# Side-chain swaps in a minibinder against an Alistipes DUF1896 protein

The target is a DUF1896 domain-containing protein from Alistipes.

Target sequence: MEIYSEPWFRTRLDYYLRERHPQLQYRAQLLDRRSAVAADLYRRTCDAGGSAECALRLADRSLFRGLLFSKFDTIDLILANDFPDIPEDQRRTVARALLTPCEPIFAGYALGDDFASRPEFRQLKAELRLGIRQWIDDNGPPGYEAKLRHRVRTRKIRDGEPRKTNRNK

Starting minibinder sequence: MLTVAENIAVYKEYLSIEMKNFNQLEENYEALKKAKDPKLRKKIIKALKKSISTIENAEEQTAYYKKKIPEAIKREA

Everything said here about binding, structures and outcomes alike, comes from computational prediction rather than measurement.

## Round 1: Glu18Asp/Phe22Val

With Glu18Asp/Phe22Val, the binder ranks far lower than the starting design. Both positions lie in its first helix, where Glu18 forms a salt bridge with target Arg57 and Phe22 rests against target Arg57, Leu58 and Arg61. The variant cannot be placed reliably on the target.

Aspartate keeps the charge but has less reach, and valine covers much less surface than an aromatic ring. Either loss could be responsible. The starting design stays.

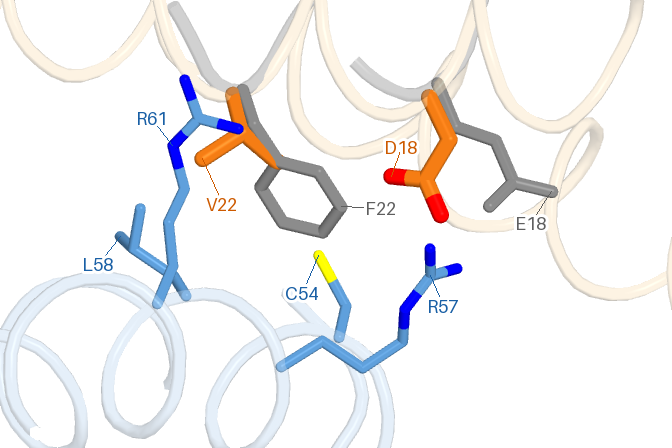
Glu18Asp/Phe22Val overlaid on the earlier pose, with old side chains in gray, new ones in orange, and target Cys54, Arg57, Leu58 and Arg61 in blue. The close-ups each come from a single predicted structure, whose polar contacts are dashed; the description keeps to bonds found in a majority of the models.

## Round 2: Glu26Asp/Glu56Lys

The calculation strongly disfavors Glu26Asp/Glu56Lys, and neither swap is kept. Glu26, in the binder's first helix, lies against target Leu58 and pairs with target Arg61 and Arg65. Glu56, in the second helix, hydrogen-bonds to target Ser51, including its backbone, and touches target Cys54.

No dependable binding pose emerges for the variant. Asp26 may fall short of the arginines, and the lysine side chain cannot accept hydrogen bonds as glutamate does, so both swaps are plausible causes.

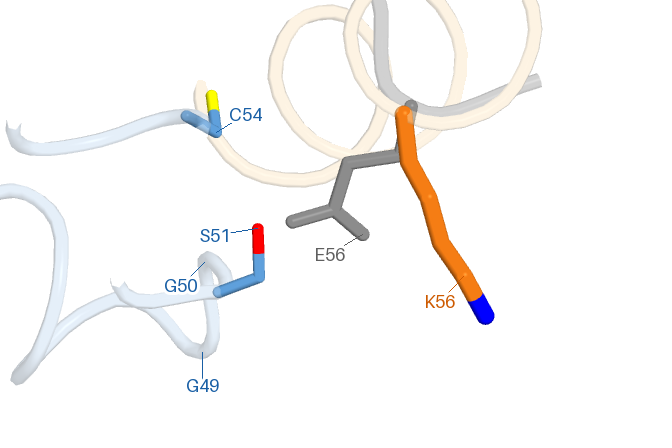
Glu56Lys overlaid on the earlier pose, beside target Gly49, Gly50, Ser51 and Cys54.

## Round 3: Phe22Trp/Glu56Asn

Predicted affinity falls sharply with Phe22Trp/Glu56Asn, so the starting design remains the best so far. The swaps alter the ring that covers target Arg57, Leu58 and Arg61 and the carboxylate that holds target Ser51, and the binder's placement becomes uncertain.

Tryptophan is aromatic but may be too bulky here, while asparagine is polar but shorter than glutamate and uncharged. Their separate effects are unresolved.

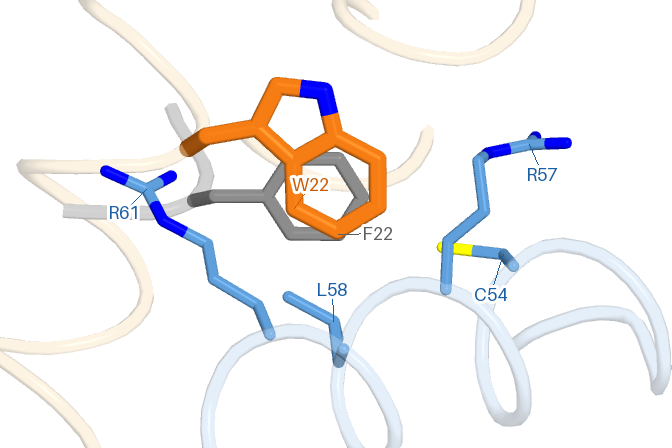
Phe22Trp with target Cys54, Arg57, Leu58 and Arg61.

## Round 4: Asn23Asp

Asn23Asp ranks higher than the starting design. In the binder's first helix, Asn23 makes a hydrogen bond to target Arg61, and Asp23 turns that contact into a salt bridge.

The two side chains are nearly identical in size and shape, so the gain probably comes from adding a negative charge where the geometry already suits the arginine. This variant becomes the best design so far.

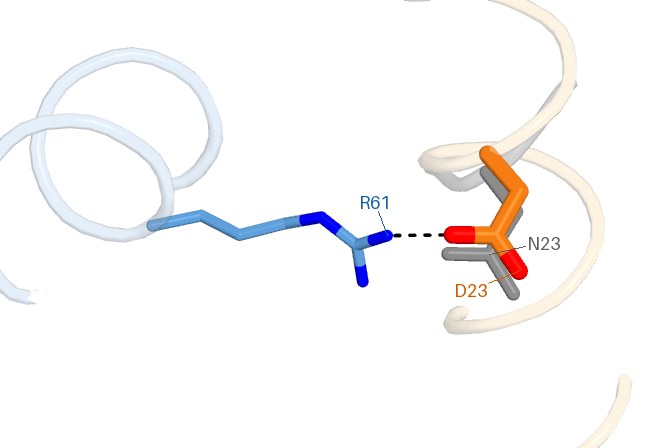
Asn23Asp beside target Arg61.

## Round 5: Val4Ala/Met19Asp

Adding Val4Ala/Met19Asp is predicted to diminish binding, and the pair is set aside. Both positions belong to the binder's first helix. Position 4 has no lasting contact with the target as either valine or alanine, while Met19 only grazes target Arg61.

The variant adopts a different pose, in which Asp19 forms salt bridges with target Arg151, Arg155 and Arg158 and lies against Arg155. The added acid may draw the binder toward this basic stretch near the target's C-terminus, although this round alone cannot separate the swaps.

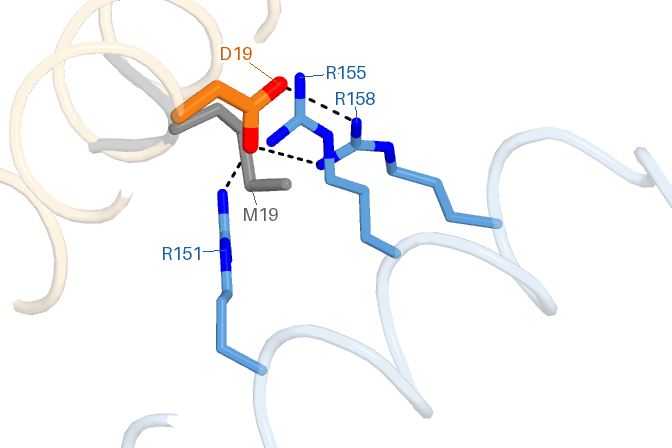
Met19Asp with target Arg151, Arg155 and Arg158, the old binder overlaid on the new pose.

## Round 6: Met19Gln/Ile52Ser

Met19Gln/Ile52Ser ranks far worse than the best design so far and is dropped. Binder Met19 has only its glancing contact with target Arg61, but Ile52, in the second helix, nestles against target Thr45, Ala48 and Gly50. The variant yields no trustworthy complex.

These small target residues offer a surface suited to a nonpolar side chain, which a short, polar serine would leave mostly uncovered. That makes Ile52Ser the likelier cause, without clearing Met19Gln.

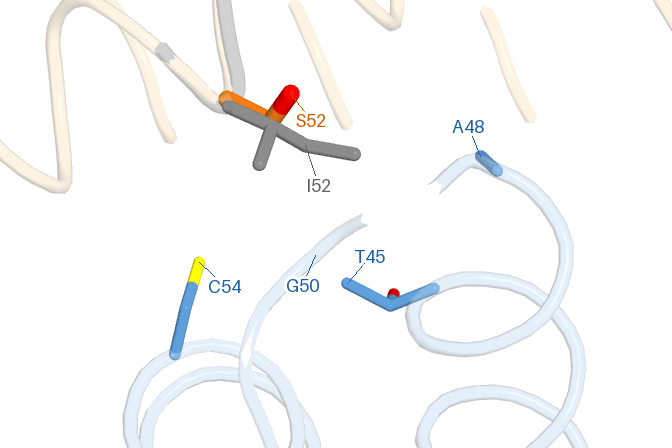
Ile52Ser overlaid on the earlier pose, with target Thr45, Ala48, Gly50 and Cys54.

## Round 7: Phe22Val/Lys49Leu

Phe22Val/Lys49Leu brings a large fall in predicted affinity and is not carried forward. It removes the binder's ring from target Arg57, Leu58 and Arg61, and replaces the second-helix lysine that leans on target Ala48. Where the variant would sit is unclear.

Val22 also appears in round 1 with a different partner and a similar result. This points toward a need for the broad face of phenylalanine, although neither round tests the swap alone.

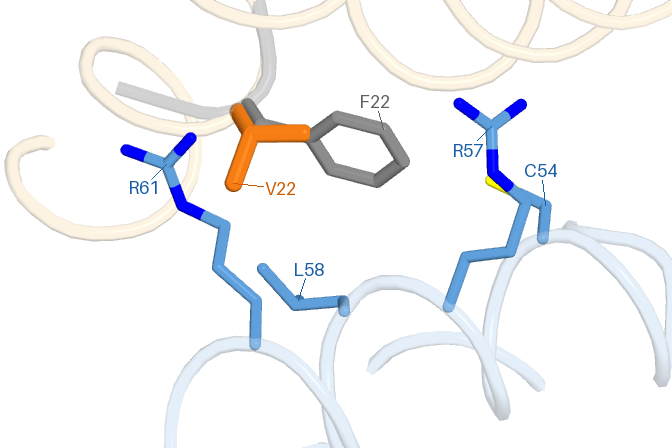
Phe22Val overlaid on the earlier pose, facing target Cys54, Arg57, Leu58 and Arg61.

## Round 8: Met19Asp

On its own, Met19Asp ranks lower than the best design so far, which stays in place. The methionine's light touch on target Arg61 again gives way to another pose, with binder Asp19 bridging to target Arg151, Arg155 and Arg158. It also comes close to target Asp159, whose like charge may offset some of the attraction.

Met19Asp is therefore enough to reproduce the behavior of round 5. New salt bridges need not mean a better design when the pose changes to form them.

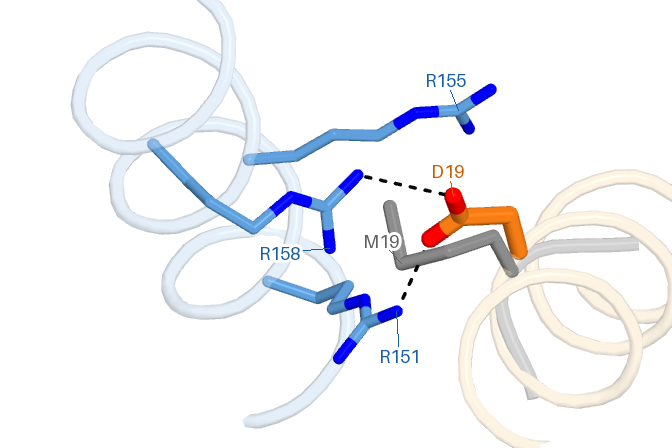
Met19Asp near target Arg151, Arg155 and Arg158, with the old binder superimposed on the new pose.

## Round 9: Val4Ala

Val4Ala leaves the ranking essentially unchanged. Neither side chain at this position near the binder's N-terminus engages the target consistently, which likely explains the tolerance. The result supports Met19Asp as the source of the decline in round 5. Val4 is retained.

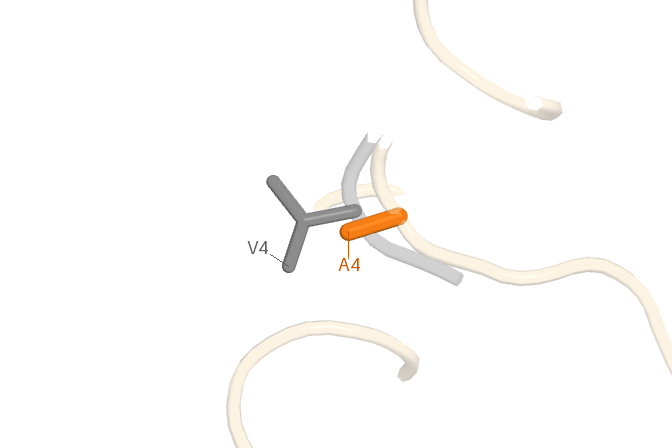
Val4Ala, with no target residue near enough to be drawn.

## Round 10: Tyr29Gln

Tyr29Gln is heavily disfavored by the calculation. Tyr29, in the binder's first helix, fits against target Leu41, Arg44 and Leu58 and hydrogen-bonds to target Thr45, including its backbone. With glutamine, the prediction settles on no convincing arrangement.

Glutamine can form hydrogen bonds, but it lacks the rigid ring that probably both covers this largely nonpolar patch and holds the hydroxyl in position. The best design so far keeps Tyr29.

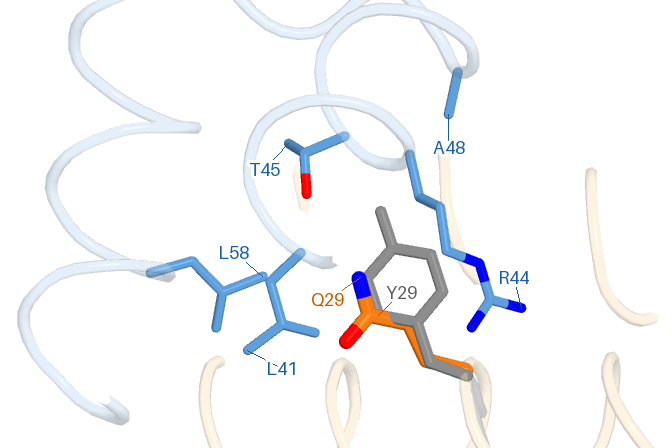
Tyr29Gln overlaid on the earlier pose, among target Leu41, Arg44, Thr45, Ala48 and Leu58.

## Round 11: Met19Asp/Leu48Ser

Predicted affinity rises sharply with Met19Asp/Leu48Ser. The binder stays at its original site, and where Met19 merely brushes target Arg61, Asp19 forms a salt bridge with it, joining binder Asp23 and Glu26. Position 48, in the binder's second helix, makes no persistent target contact as leucine or serine.

This variant differs from that of round 8 only by Leu48Ser, so that swap makes the difference when Asp19 is present. The contacts do not explain why. Serine might alter how the binder's helices settle together, but it is never tested without Asp19. Both swaps join Asn23Asp in the best design so far.

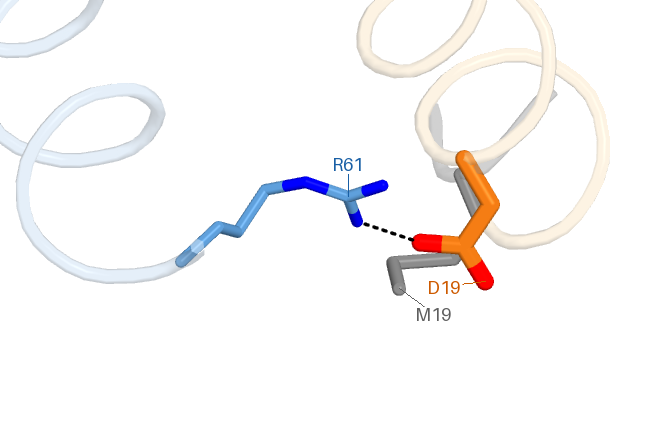
Met19Asp beside target Arg61.

## Round 12: Asp23Trp/Ile52Tyr

The Asp23Trp/Ile52Tyr variant ranks far below the best design so far and is discarded. The binder gives up an acid paired with target Arg61 and a compact side chain fitted to target Thr45, Ala48 and Gly50, and it no longer docks reliably.

Tryptophan cannot replace the salt bridge, and tyrosine may be too large for such a close approach to the target. Either or both could account for the result.

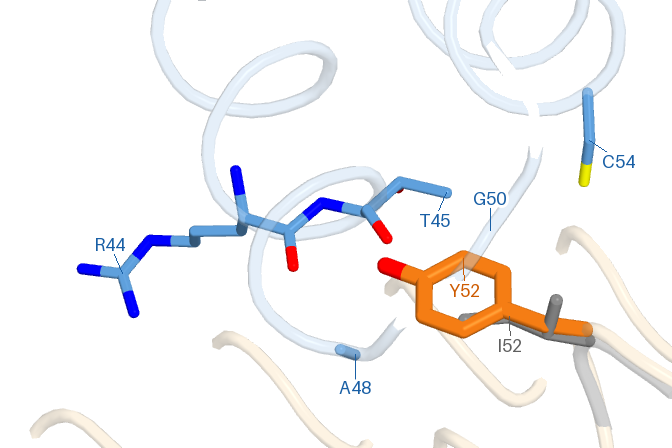
Ile52Tyr overlaid on the earlier pose, with target Arg44, Thr45, Ala48, Gly50 and Cys54.

## Round 13: Glu18Arg/Tyr29Thr

Glu18Arg/Tyr29Thr is predicted to diminish binding greatly, and neither swap is retained. Before the change, binder Glu18 pairs with target Arg57, while Tyr29 contacts target Leu41, Arg44, Thr45 and Leu58 and hydrogen-bonds to Thr45. Afterward, the pose is too uncertain to assign contacts.

Arg18 would face a like charge, and threonine is probably too short to fill the tyrosine's place. Round 10 shows that replacing Tyr29 can be enough for a large drop, so the cost of the charge reversal remains unknown.

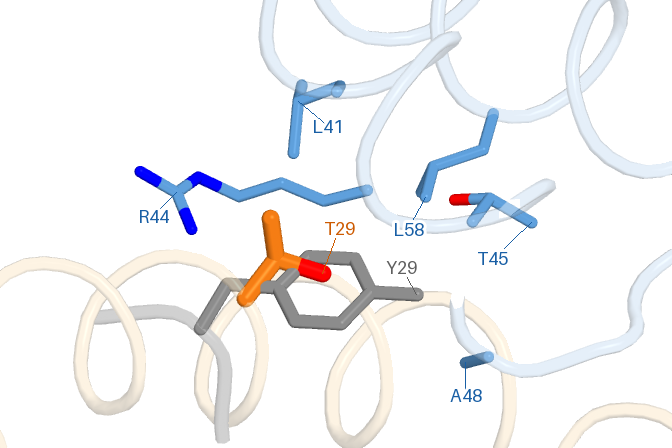
Tyr29Thr with target Leu41, Arg44, Thr45, Ala48 and Leu58.

## Round 14: Glu56Asp

With Glu56Asp, the design ranks far worse, so Glu56 stays. The binder's glutamate hydrogen-bonds to target Ser51 and rests on target Cys54. The aspartate instead pairs with target Arg151 in a different pose.

The charge is unchanged and the side chain is only one methylene shorter. This suggests that position 56 depends on reach, with glutamate just long enough to bring its carboxylate to the target's Ser51 loop.

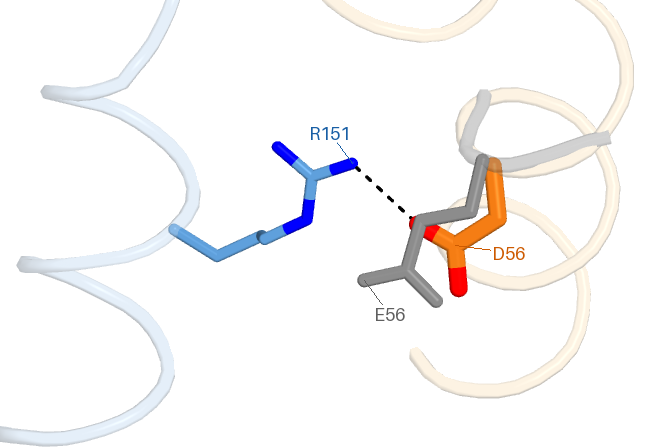
Glu56Asp with target Arg151, the old binder overlaid on the new pose.

## Round 15: Glu59Lys

Glu59Lys ranks about level with the best design so far. In the binder's second helix, Glu59 lies against target Arg57 and forms a salt bridge with it, but also sits near the negative target Glu53. Lys59 loses that bridge and puts a positive charge near Arg57.

Elsewhere, binder Asp19 gains a backbone hydrogen bond to target Arg61 and binder Lys33 meets target Arg44, while binder Tyr29 loses contact with target Leu58. Either charge at position 59 has an unfavorable neighbor, and the gains and losses may roughly cancel. Glu59 is retained.

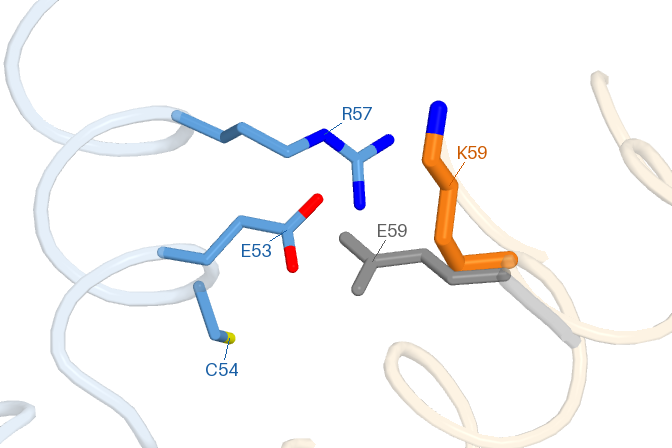
Glu59Lys with target Glu53, Cys54 and Arg57.

## The final design

The best design overall is that of round 11. It carries Met19Asp/Asn23Asp/Leu48Ser, ranks far higher than the start and has a confidently predicted interface.

Final sequence: MLTVAENIAVYKEYLSIEDKNFDQLEENYEALKKAKDPKLRKKIIKASKKSISTIENAEEQTAYYKKKIPEAIKREA

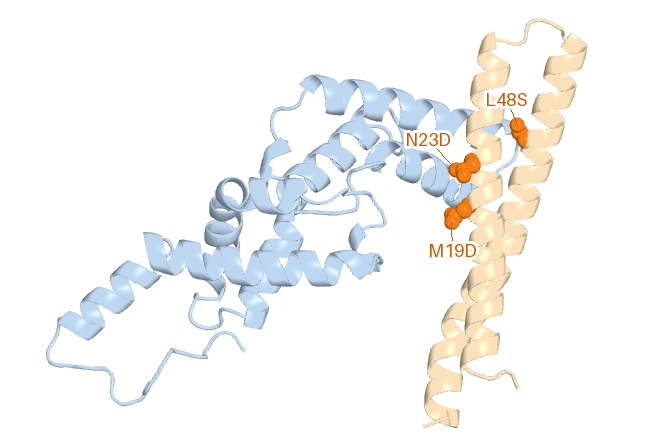
The final complex, with the target in pale blue, the binder in pale orange and the Met19Asp/Asn23Asp/Leu48Ser side chains as orange spheres.

## What this target wants from a binder

The predictions favor an acidic first helix facing the target's arginines. Binder Asp19, Asp23 and Glu26 gather around target Arg61, with Glu26 also reaching target Arg65 and Glu18 pairing with target Arg57. Asp23 helps by itself, whereas Asp19 is favored only alongside binder Ser48, which has no steady contact of its own.

Beside these charges, the favored binder has phenylalanine at 22 across target Arg57, Leu58 and Arg61, and tyrosine at 29 for both packing and hydrogen bonding around target Thr45. Its Leu25 covers target Leu58, its Ile55 meets target Cys54, and its Lys49 and Ile52 lie over target Ala48. Position 56 calls for the full length of glutamate to engage target Ser51.

The clearest things to avoid are trading the Tyr29 ring for a smaller polar group and shortening Glu56. Smaller or larger residues at binder positions 22 and 52 are also disfavored, though that evidence comes only from paired swaps. Alanine at 4 and lysine at 59 are tolerated without benefit. Any new aspartate deserves a check of the whole pose, since every variant seen shifting toward the basic stretch around target Arg151 ranks lower.